Interviewer: A methionine sits in the middle of the site on this target, a response regulator from unclassified Halobacteriales. Here are the sequences.

Target: MASTDQTRVLLADDQAEIRLMLEAKFRQEGYEITAVEDGRECLDVLTDENTELPDLVILDVMMPRVDGFRALREIRETHELSIPVVMLTSRDQEEDTVRALDAGVTEYVTKPFSPRELIARLDRHL

Starting binder: SIRDFFPNISDPALKARLRRLLRRNREVLERLVEELPDADFDEAYAILREHYRRAGGGYTEEDERDVRFLAQIWDVLRDVDDGWAELLAAV

Structure prediction before any mutation:
Amino acid sequence: MASTDQTRVLLADDQAEIRLMLEAKFRQEGYEITAVEDGRECLDVLTDENTELPDLVILDVMMPRVDGFRALREIRETHELSIPVVMLTSRDQEEDTVRALDAGVTEYVTKPFSPRELIARLDRHL
Amino acid sequence: SIRDFFPNISDPALKARLRRLLRRNREVLERLVEELPDADFDEAYAILREHYRRAGGGYTEEDERDVRFLAQIWDVLRDVDDGWAELLAAV
């Protein structure tokens, strides 16, 4: 039963092309993926009593309303969830890396990225 | 069809953009399929970026966004038998 063994991924990214491409790649690899447009929707999914928690969260850094760092902080501190979180960023700056590590990120990945390599990296945390 | 590869492609603007990018870059994508079918993400990205830079008029932020999108699609479809041939035929 594929659906009972599927790893669940929650993706939050405001770029439609990223959501489209990652939905295709994760489906190809047998994952169940939910893609949302920002950090608020991400947190809404994580706190919805009627849904099971994802096994992994992928957060873009720059999103409207609730950005990736704020979403990560709420995941770790407010909701006390230890789900692996991978952050995607357009910038590769030391300050952002340190901030992500301090906030409890699992991995920090720069754009552009290889979807194939992203999946391979994520498997280590599942 | 495009939806066979991207079942969640319901945004008409995104679908139109993808079709335009595939048509515009058909020749270089066909060459990648024929000559470098095993190109990884970094190789495809470099080839596509150089293709855009050689078009003249400068390399814009929109060009970079398009190149990233195409290279990521390349990387997704290189693991699918005949994936690129079928996608290009759909446009």
């Amino acid at each position: 039963m594929a659906s009972t063994d599927q790893t669940r991924v929650l993706l939050a990214d405001d770029q439609a092309e990223i959501r489209l491409m990652l939905e295709a790649k994760f489906r190809q690899e047998g994952y169940e993926i939910t893609a949302v447009e920002d950090g608020r929707e991400c947190l809404d999914v994580l706190t919805d009593e009627n849904t099971e928690l994802p096994d992994l969260v992928i957060l873009d850094v720059m999103m409207p309303r609730v950005d990736g760092f704020r979403a990560l902080r709420e995941i770790r501190e407010t909701h006390e969830l230890s789900i692996p979180v991978v952050m995607l960023t357009s910038r590769d700056q030391e300050e952002d890396t340190v901030r992500a590590l301090d906030a409890g990120v699992t991995e920090y990945v720069t754009k552009p990225f290889s979807p194939r390599e992203l999946i391979a990296r994520l498997d280590r945390h599942l | 069809s495009i939806r066979d590869f991207f079942p969640n492609i319901s945004d008409p603007a995104l679908k139109a953009r993808l079709r335009r990018l595939l048509r515009r870059n058909r020749e270089v994508l066909e060459r990648l399929v024929e000559e470098l079918p095993d190109a990884d993400f970094d190789e495809a990205y470099a080839i596509l970026r150089e293709h855009y830079r050689r078009a003249g008029g400068g390399y814009t932020e929109e060009d970079e966004r398009d190149v990233r999108f195409l290279a990521q699609i390349w990387d997704v479809l290189r693991d699918v038998d005949d994936g690129w041939a079928e996608l290009l035929a759909a446009v």

What surrounds that methionine?

Designer: The target's Met21 shares a helix with Glu17, Leu20 and Lys25. Alongside runs a loop, Lys111 to Ser114, leading into Pro115 and Arg116. Every structure and shift in binding here is computed, with no measurement to confirm it. Each mutant is built on, and compared with, the best design so far, the incumbent.

Interviewer: What happens with the binder changes p.Pro7Gln, in a loop, and p.Phe41Tyr, in helix 3?

Designer: Predicted affinity falls. Phe41 lies against the target's Pro112, Phe113 and Ser114, whereas tyrosine keeps only Ser114. Its hydroxyl may displace the ring, though position 7 also loses a faint contact with the target's Arg27.

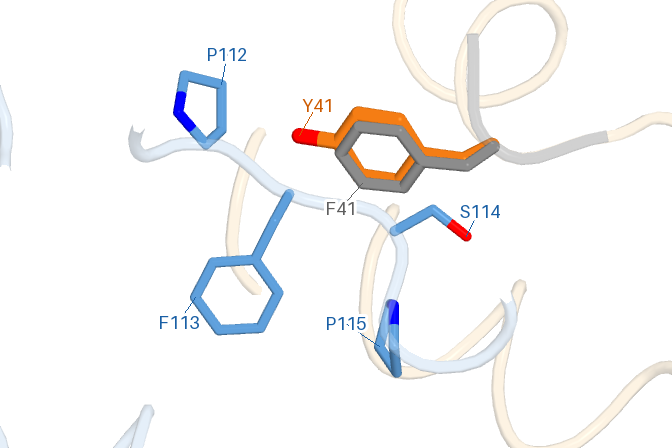
The binder's p.Phe41Tyr beside target Pro112 to Pro115, with the old side chain gray, the new orange and target residues blue. Here and below, any dashes link polar atoms that lie close in one sampled model; the text goes by what most predictions agree on, which may be fewer bonds.

Interviewer: And p.Pro7Ala with p.Ile73Phe, in helix 4?

Designer: They are predicted to weaken binding sharply. Phe73 reaches the target's Met21, but Ala7 makes no lasting contact and the binder's Phe6 cedes target Leu20 and Ala24 to its neighbor Phe5. Either change could be responsible.

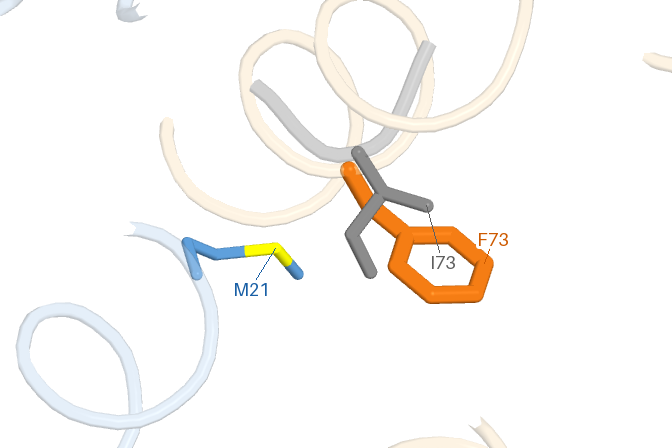
The change p.Ile73Phe near target Met21.

Interviewer: What about p.Val76Tyr, further along helix 4?

Designer: Predicted affinity falls steeply, and no reliable bound arrangement emerges. Valine nestles among the target's Met21, Lys25 and Pro115, probably too tight a space for a rigid ring.

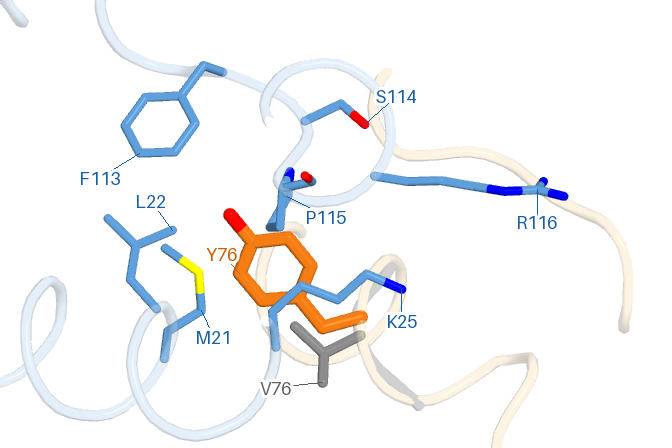
The change p.Val76Tyr overlaid on the incumbent's pose, among target residues including Met21, Lys25 and Pro115.

Interviewer: How does p.Ile9Tyr, in the first loop, fare?

Designer: It is predicted to weaken binding. Isoleucine rests against the target's Leu20, which tyrosine only grazes. An aliphatic side chain seems the closer fit.

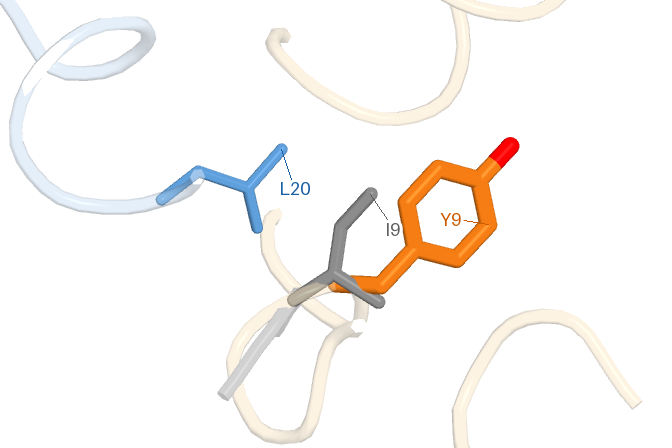
The change p.Ile9Tyr beside target Leu20.

Interviewer: Suppose p.Leu14Ile, in helix 2, accompanies p.Phe41Tyr.

Designer: Predicted affinity falls a long way, leaving the complex uncertain. Leu14 normally covers the target's Ala16, Glu17 and Leu20. Isoleucine branches nearer the backbone and may fit poorly, but Tyr41 could share the blame.

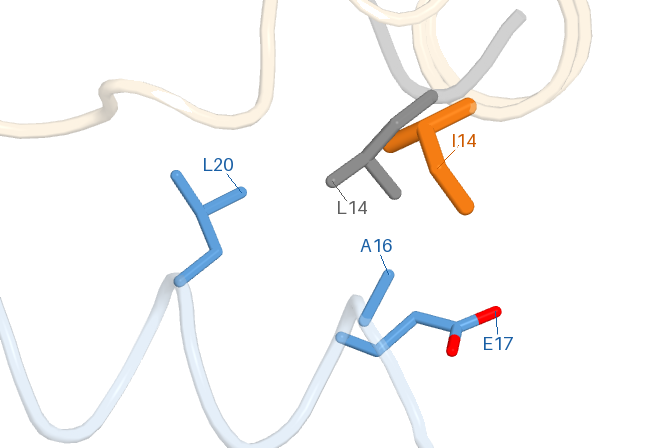
The change p.Leu14Ile with target Ala16, Glu17 and Leu20.

Interviewer: What does p.Val76Met do?

Designer: Predicted affinity is essentially unchanged, so the incumbent stays. Methionine keeps the target's Met21 and Lys25 while losing Pro115. Its flexible chain presumably adapts where tyrosine cannot.

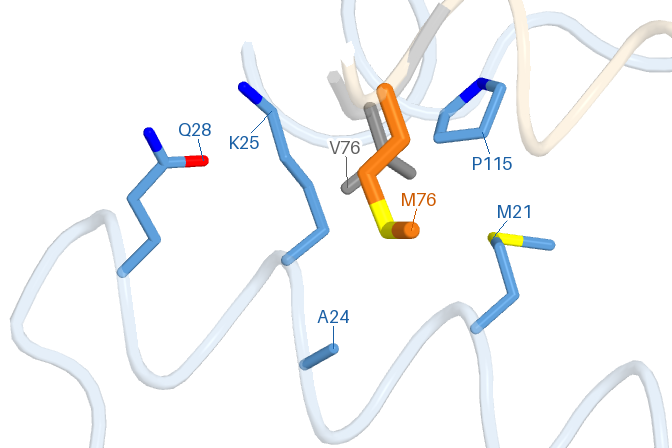
The change p.Val76Met near target Met21, Lys25 and Pro115.

Interviewer: And p.Arg65Gly with p.Phe69Leu, both in helix 4?

Designer: This mutant is predicted to weaken binding greatly. Leu69 still touches the target's Glu17, but Arg65's salt bridge to that glutamate disappears. Glycine can also loosen a helix, and these effects cannot be separated from losing the ring.

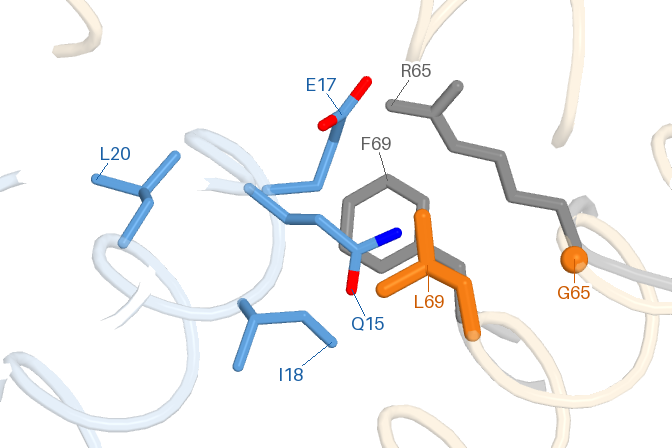
The changes p.Arg65Gly and p.Phe69Leu near target Gln15, Glu17, Ile18 and Leu20.

Interviewer: What about p.Arg68Gln, in the same helix?

Designer: Predicted affinity rises, making this the incumbent. Both side chains lean on the target's Pro112, so the contacts don't explain the gain. Removing a positive charge near the target's Lys111 may ease repulsion.

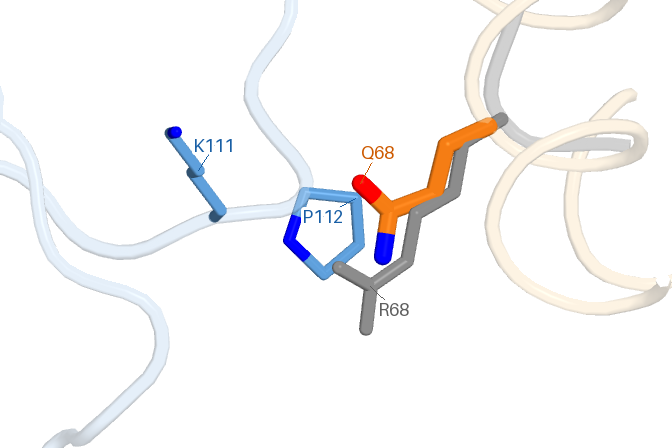
The change p.Arg68Gln beside target Lys111 and Pro112.

Interviewer: How about p.Val76Pro with p.Arg78Glu, just past that helix?

Designer: Together they are predicted to weaken binding. Glu78 removes a like charge from beside the target's Arg116 but forms no stable contact. Proline gives up Met21 and Pro115 on the target and may distort the helix. The binder's Arg65 and Asp79 also lose their bridges to Glu17 and Lys25, respectively.

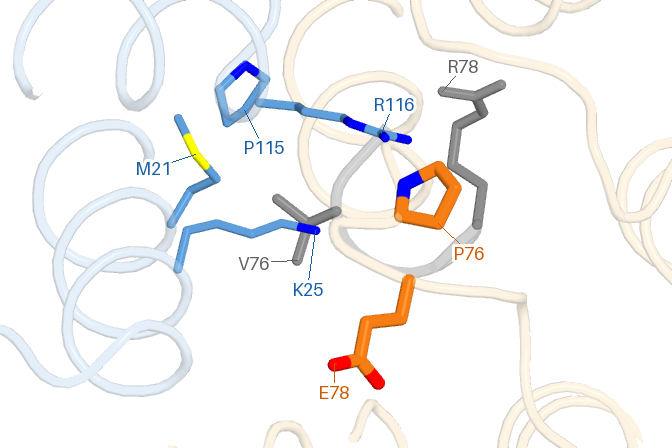
The changes p.Val76Pro and p.Arg78Glu near target Met21, Lys25, Pro115 and Arg116.

Interviewer: And p.Gln68Ser with p.Asp79Ser?

Designer: Predicted affinity holds level, and Gln68 and Asp79 stay. Ser68 only brushes the target's Pro112, while Ser79 forfeits salt bridges to its Lys25 and Arg116. Those bridges may contribute little, unless the changes offset each other.

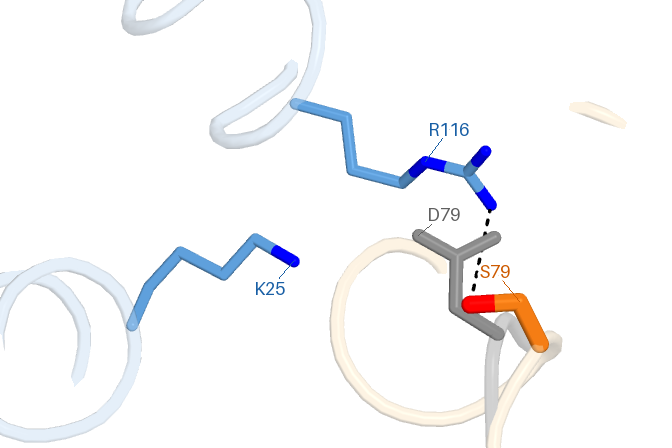
The change p.Asp79Ser near target Lys25 and Arg116.

Interviewer: What follows from p.Phe41Ala alone?

Designer: Predicted affinity falls drastically, with no dependable placement of the binder. A methyl group cannot span the target's Pro112, Phe113 and Ser114, which suggests the ring anchors this side of the interface.

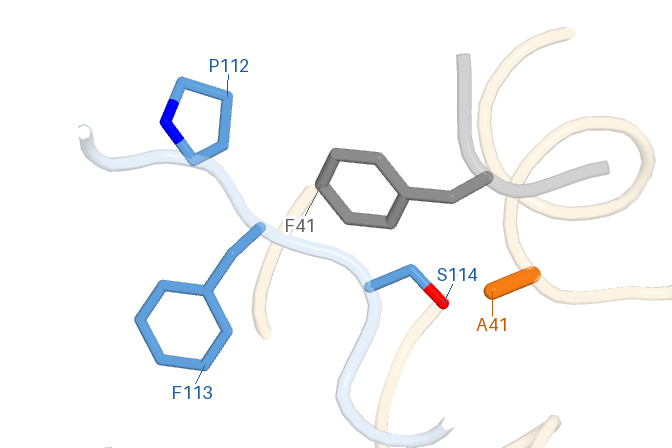
The change p.Phe41Ala beside target Pro112, Phe113 and Ser114.

Interviewer: What of p.Gln72Met and p.Leu77Phe, in helix 4?

Designer: The pair is predicted to strengthen binding and is carried forward. Position 72 loses a hydrogen bond to the backbone of target Phe113, but keeps Met21 and Pro115 and adds Glu17 and Ile18. The binder's Phe6, Phe69 and Ile73 also close around Met21, while Phe77 skims Met21 and Gln28. Better hydrophobic burial is plausible, though neither change is isolated.

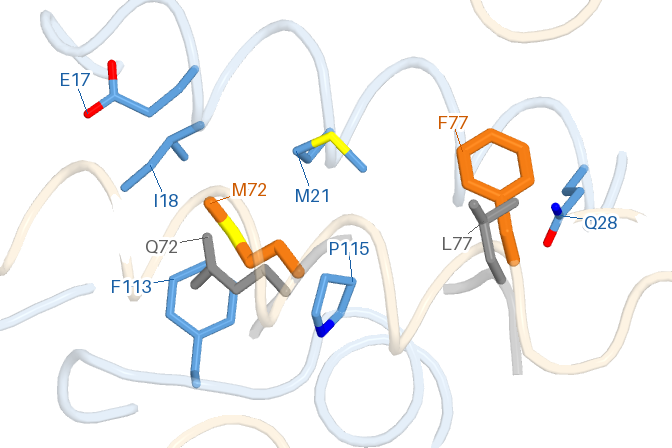
The changes p.Gln72Met and p.Leu77Phe among target Glu17, Ile18, Met21, Gln28, Phe113 and Pro115.

Interviewer: And p.Arg54Ala, in helix 3?

Designer: It leaves predicted affinity about where it is, and is not kept. Neither side chain engages the target.

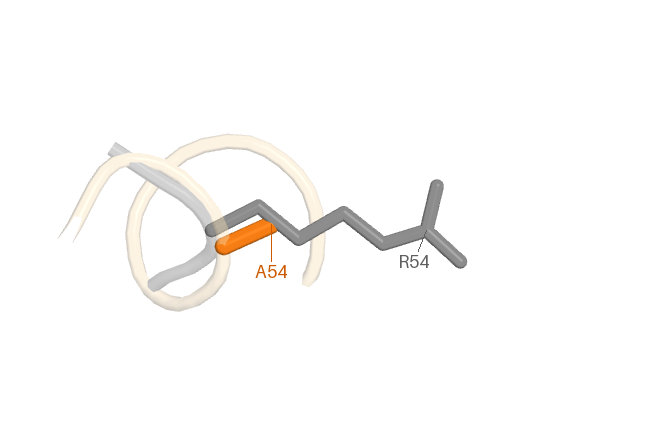
The change p.Arg54Ala, with no target residue close enough to draw.

Interviewer: What happens with p.Asp75Trp and p.Asp79Trp?

Designer: They are predicted to weaken binding severely, and the bound structure becomes unreliable. Asp75 hydrogen-bonds to the target's Ser114 and Arg116 backbone, and Asp79 pairs with Arg116's charge. Tryptophans lack those carboxylates and probably crowd the site.

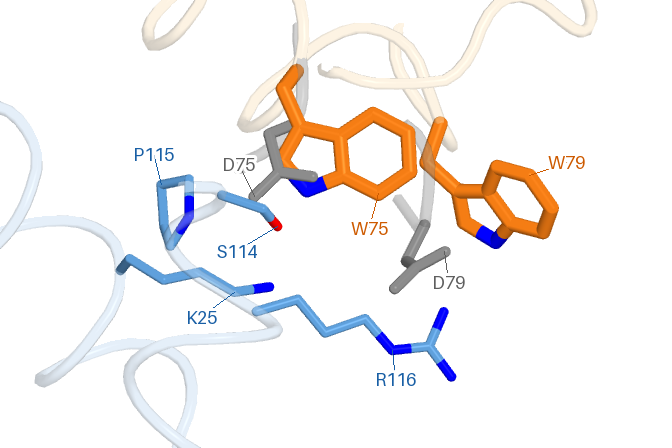
The changes p.Asp75Trp and p.Asp79Trp near target Lys25, Ser114, Pro115 and Arg116.

Interviewer: How do p.Glu27Asp, in helix 2, and p.Asp42Ala, in helix 3, fare?

Designer: Predicted affinity rises, and this mutant becomes the incumbent. Neither position touches the target steadily, but the binder's Phe5 replaces Phe6 against target Leu20, Met21 and Ala24. Any effect is presumably indirect, and the contacts leave its cause unclear.

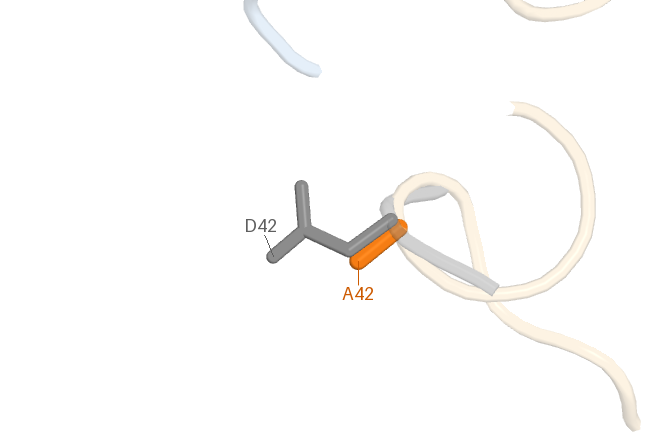
The change p.Asp42Ala, with no target residue within drawing range.

Interviewer: And p.Tyr45Arg, in helix 3, with p.Ile73Pro?

Designer: A large fall in affinity is predicted. Position 45 still meets the target's Pro112, and position 73 its Met21, but the binder's Asp75 loses a salt bridge to Arg116. Proline may kink helix 4, or arginine may bring unwelcome charge toward the target's Lys111.

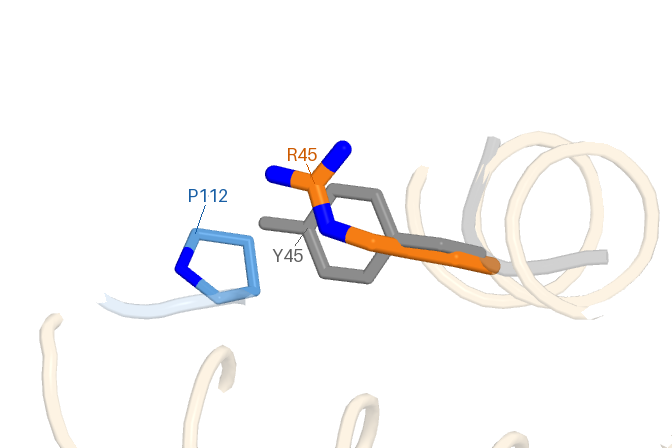
The change p.Tyr45Arg beside target Pro112.

Interviewer: What about p.Phe69Tyr with p.Asp79Val?

Designer: Predicted affinity falls markedly. Tyr69 keeps the target's Glu17 and Met21 but loses Leu20, and Val79 cannot pair with Arg116. The binder's Arg65 also parts from Glu17. Since the Ser79 mutant is tolerated, I suspect the added hydroxyl, without ruling out valine.

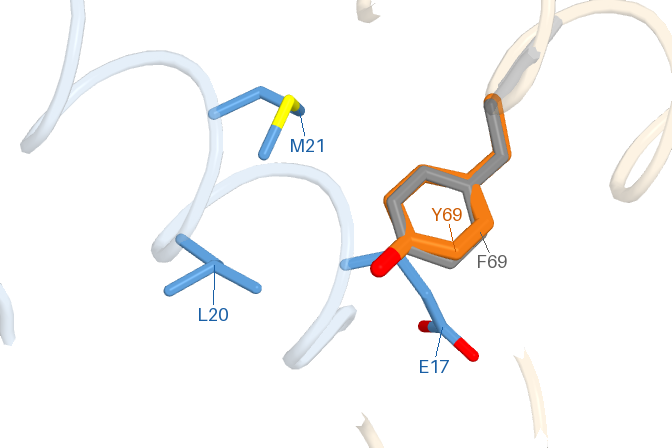
The change p.Phe69Tyr near target Glu17, Leu20 and Met21.

Interviewer: And p.Ser10Pro, in the first loop, with p.Asp27Glu?

Designer: Predicted affinity hardly moves, so the incumbent stands. Neither position makes lasting target contact. Restoring Glu27 without apparent cost hints that Ala42 matters more in the earlier pair, though Pro10 clouds the comparison.

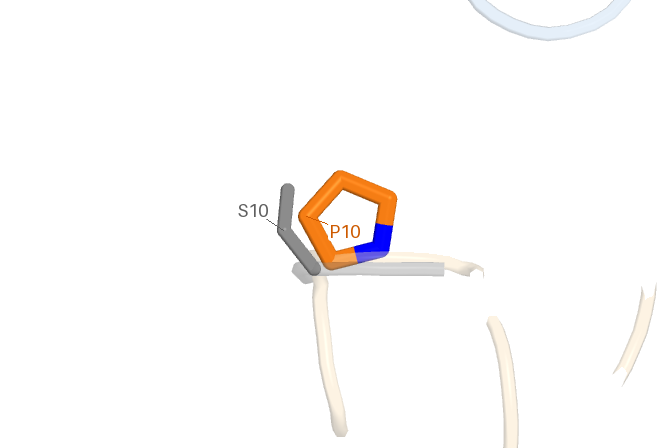
The change p.Ser10Pro, with no target residue near enough to show.

Interviewer: Which design is best overall?

Designer: The one carrying p.Glu27Asp, p.Asp42Ala, p.Arg68Gln, p.Gln72Met and p.Leu77Phe. It is predicted to bind far more strongly than the start, with a confidently modelled interface.

Final binder: SIRDFFPNISDPALKARLRRLLRRNRDVLERLVEELPDADFAEAYAILREHYRRAGGGYTEEDERDVQFLAMIWDVFRDVDDGWAELLAAV

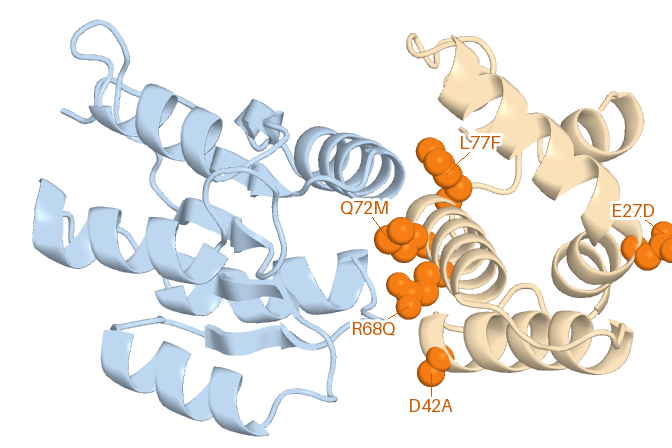
The whole final complex, target pale blue and binder pale orange, with side chains that differ from the start as orange spheres.

Interviewer: So what does this target want from a binder?

Designer: The predictions favor a close-fitting hydrophobic cover over the target's Leu20 and Met21, supplied by the binder's Phe5, Ile9, Leu14, Phe69, Met72, Ile73 and Val76. Against the target's Pro112 loop, they favor phenylalanine at 41, with Tyr45 and a neutral residue at 68 alongside. The preferred design also matches charges, setting its Arg17 and Arg65 against target Glu17, and its Asp75 and the seemingly more dispensable Asp79 against target Arg116.

They disfavor shrinking Phe41 to alanine or putting tyrosine at 9 or 76. From paired changes, and so less certainly, they also argue against tyrosine at 41 or 69, tryptophans at 75 and 79, and proline or glycine within helix 4.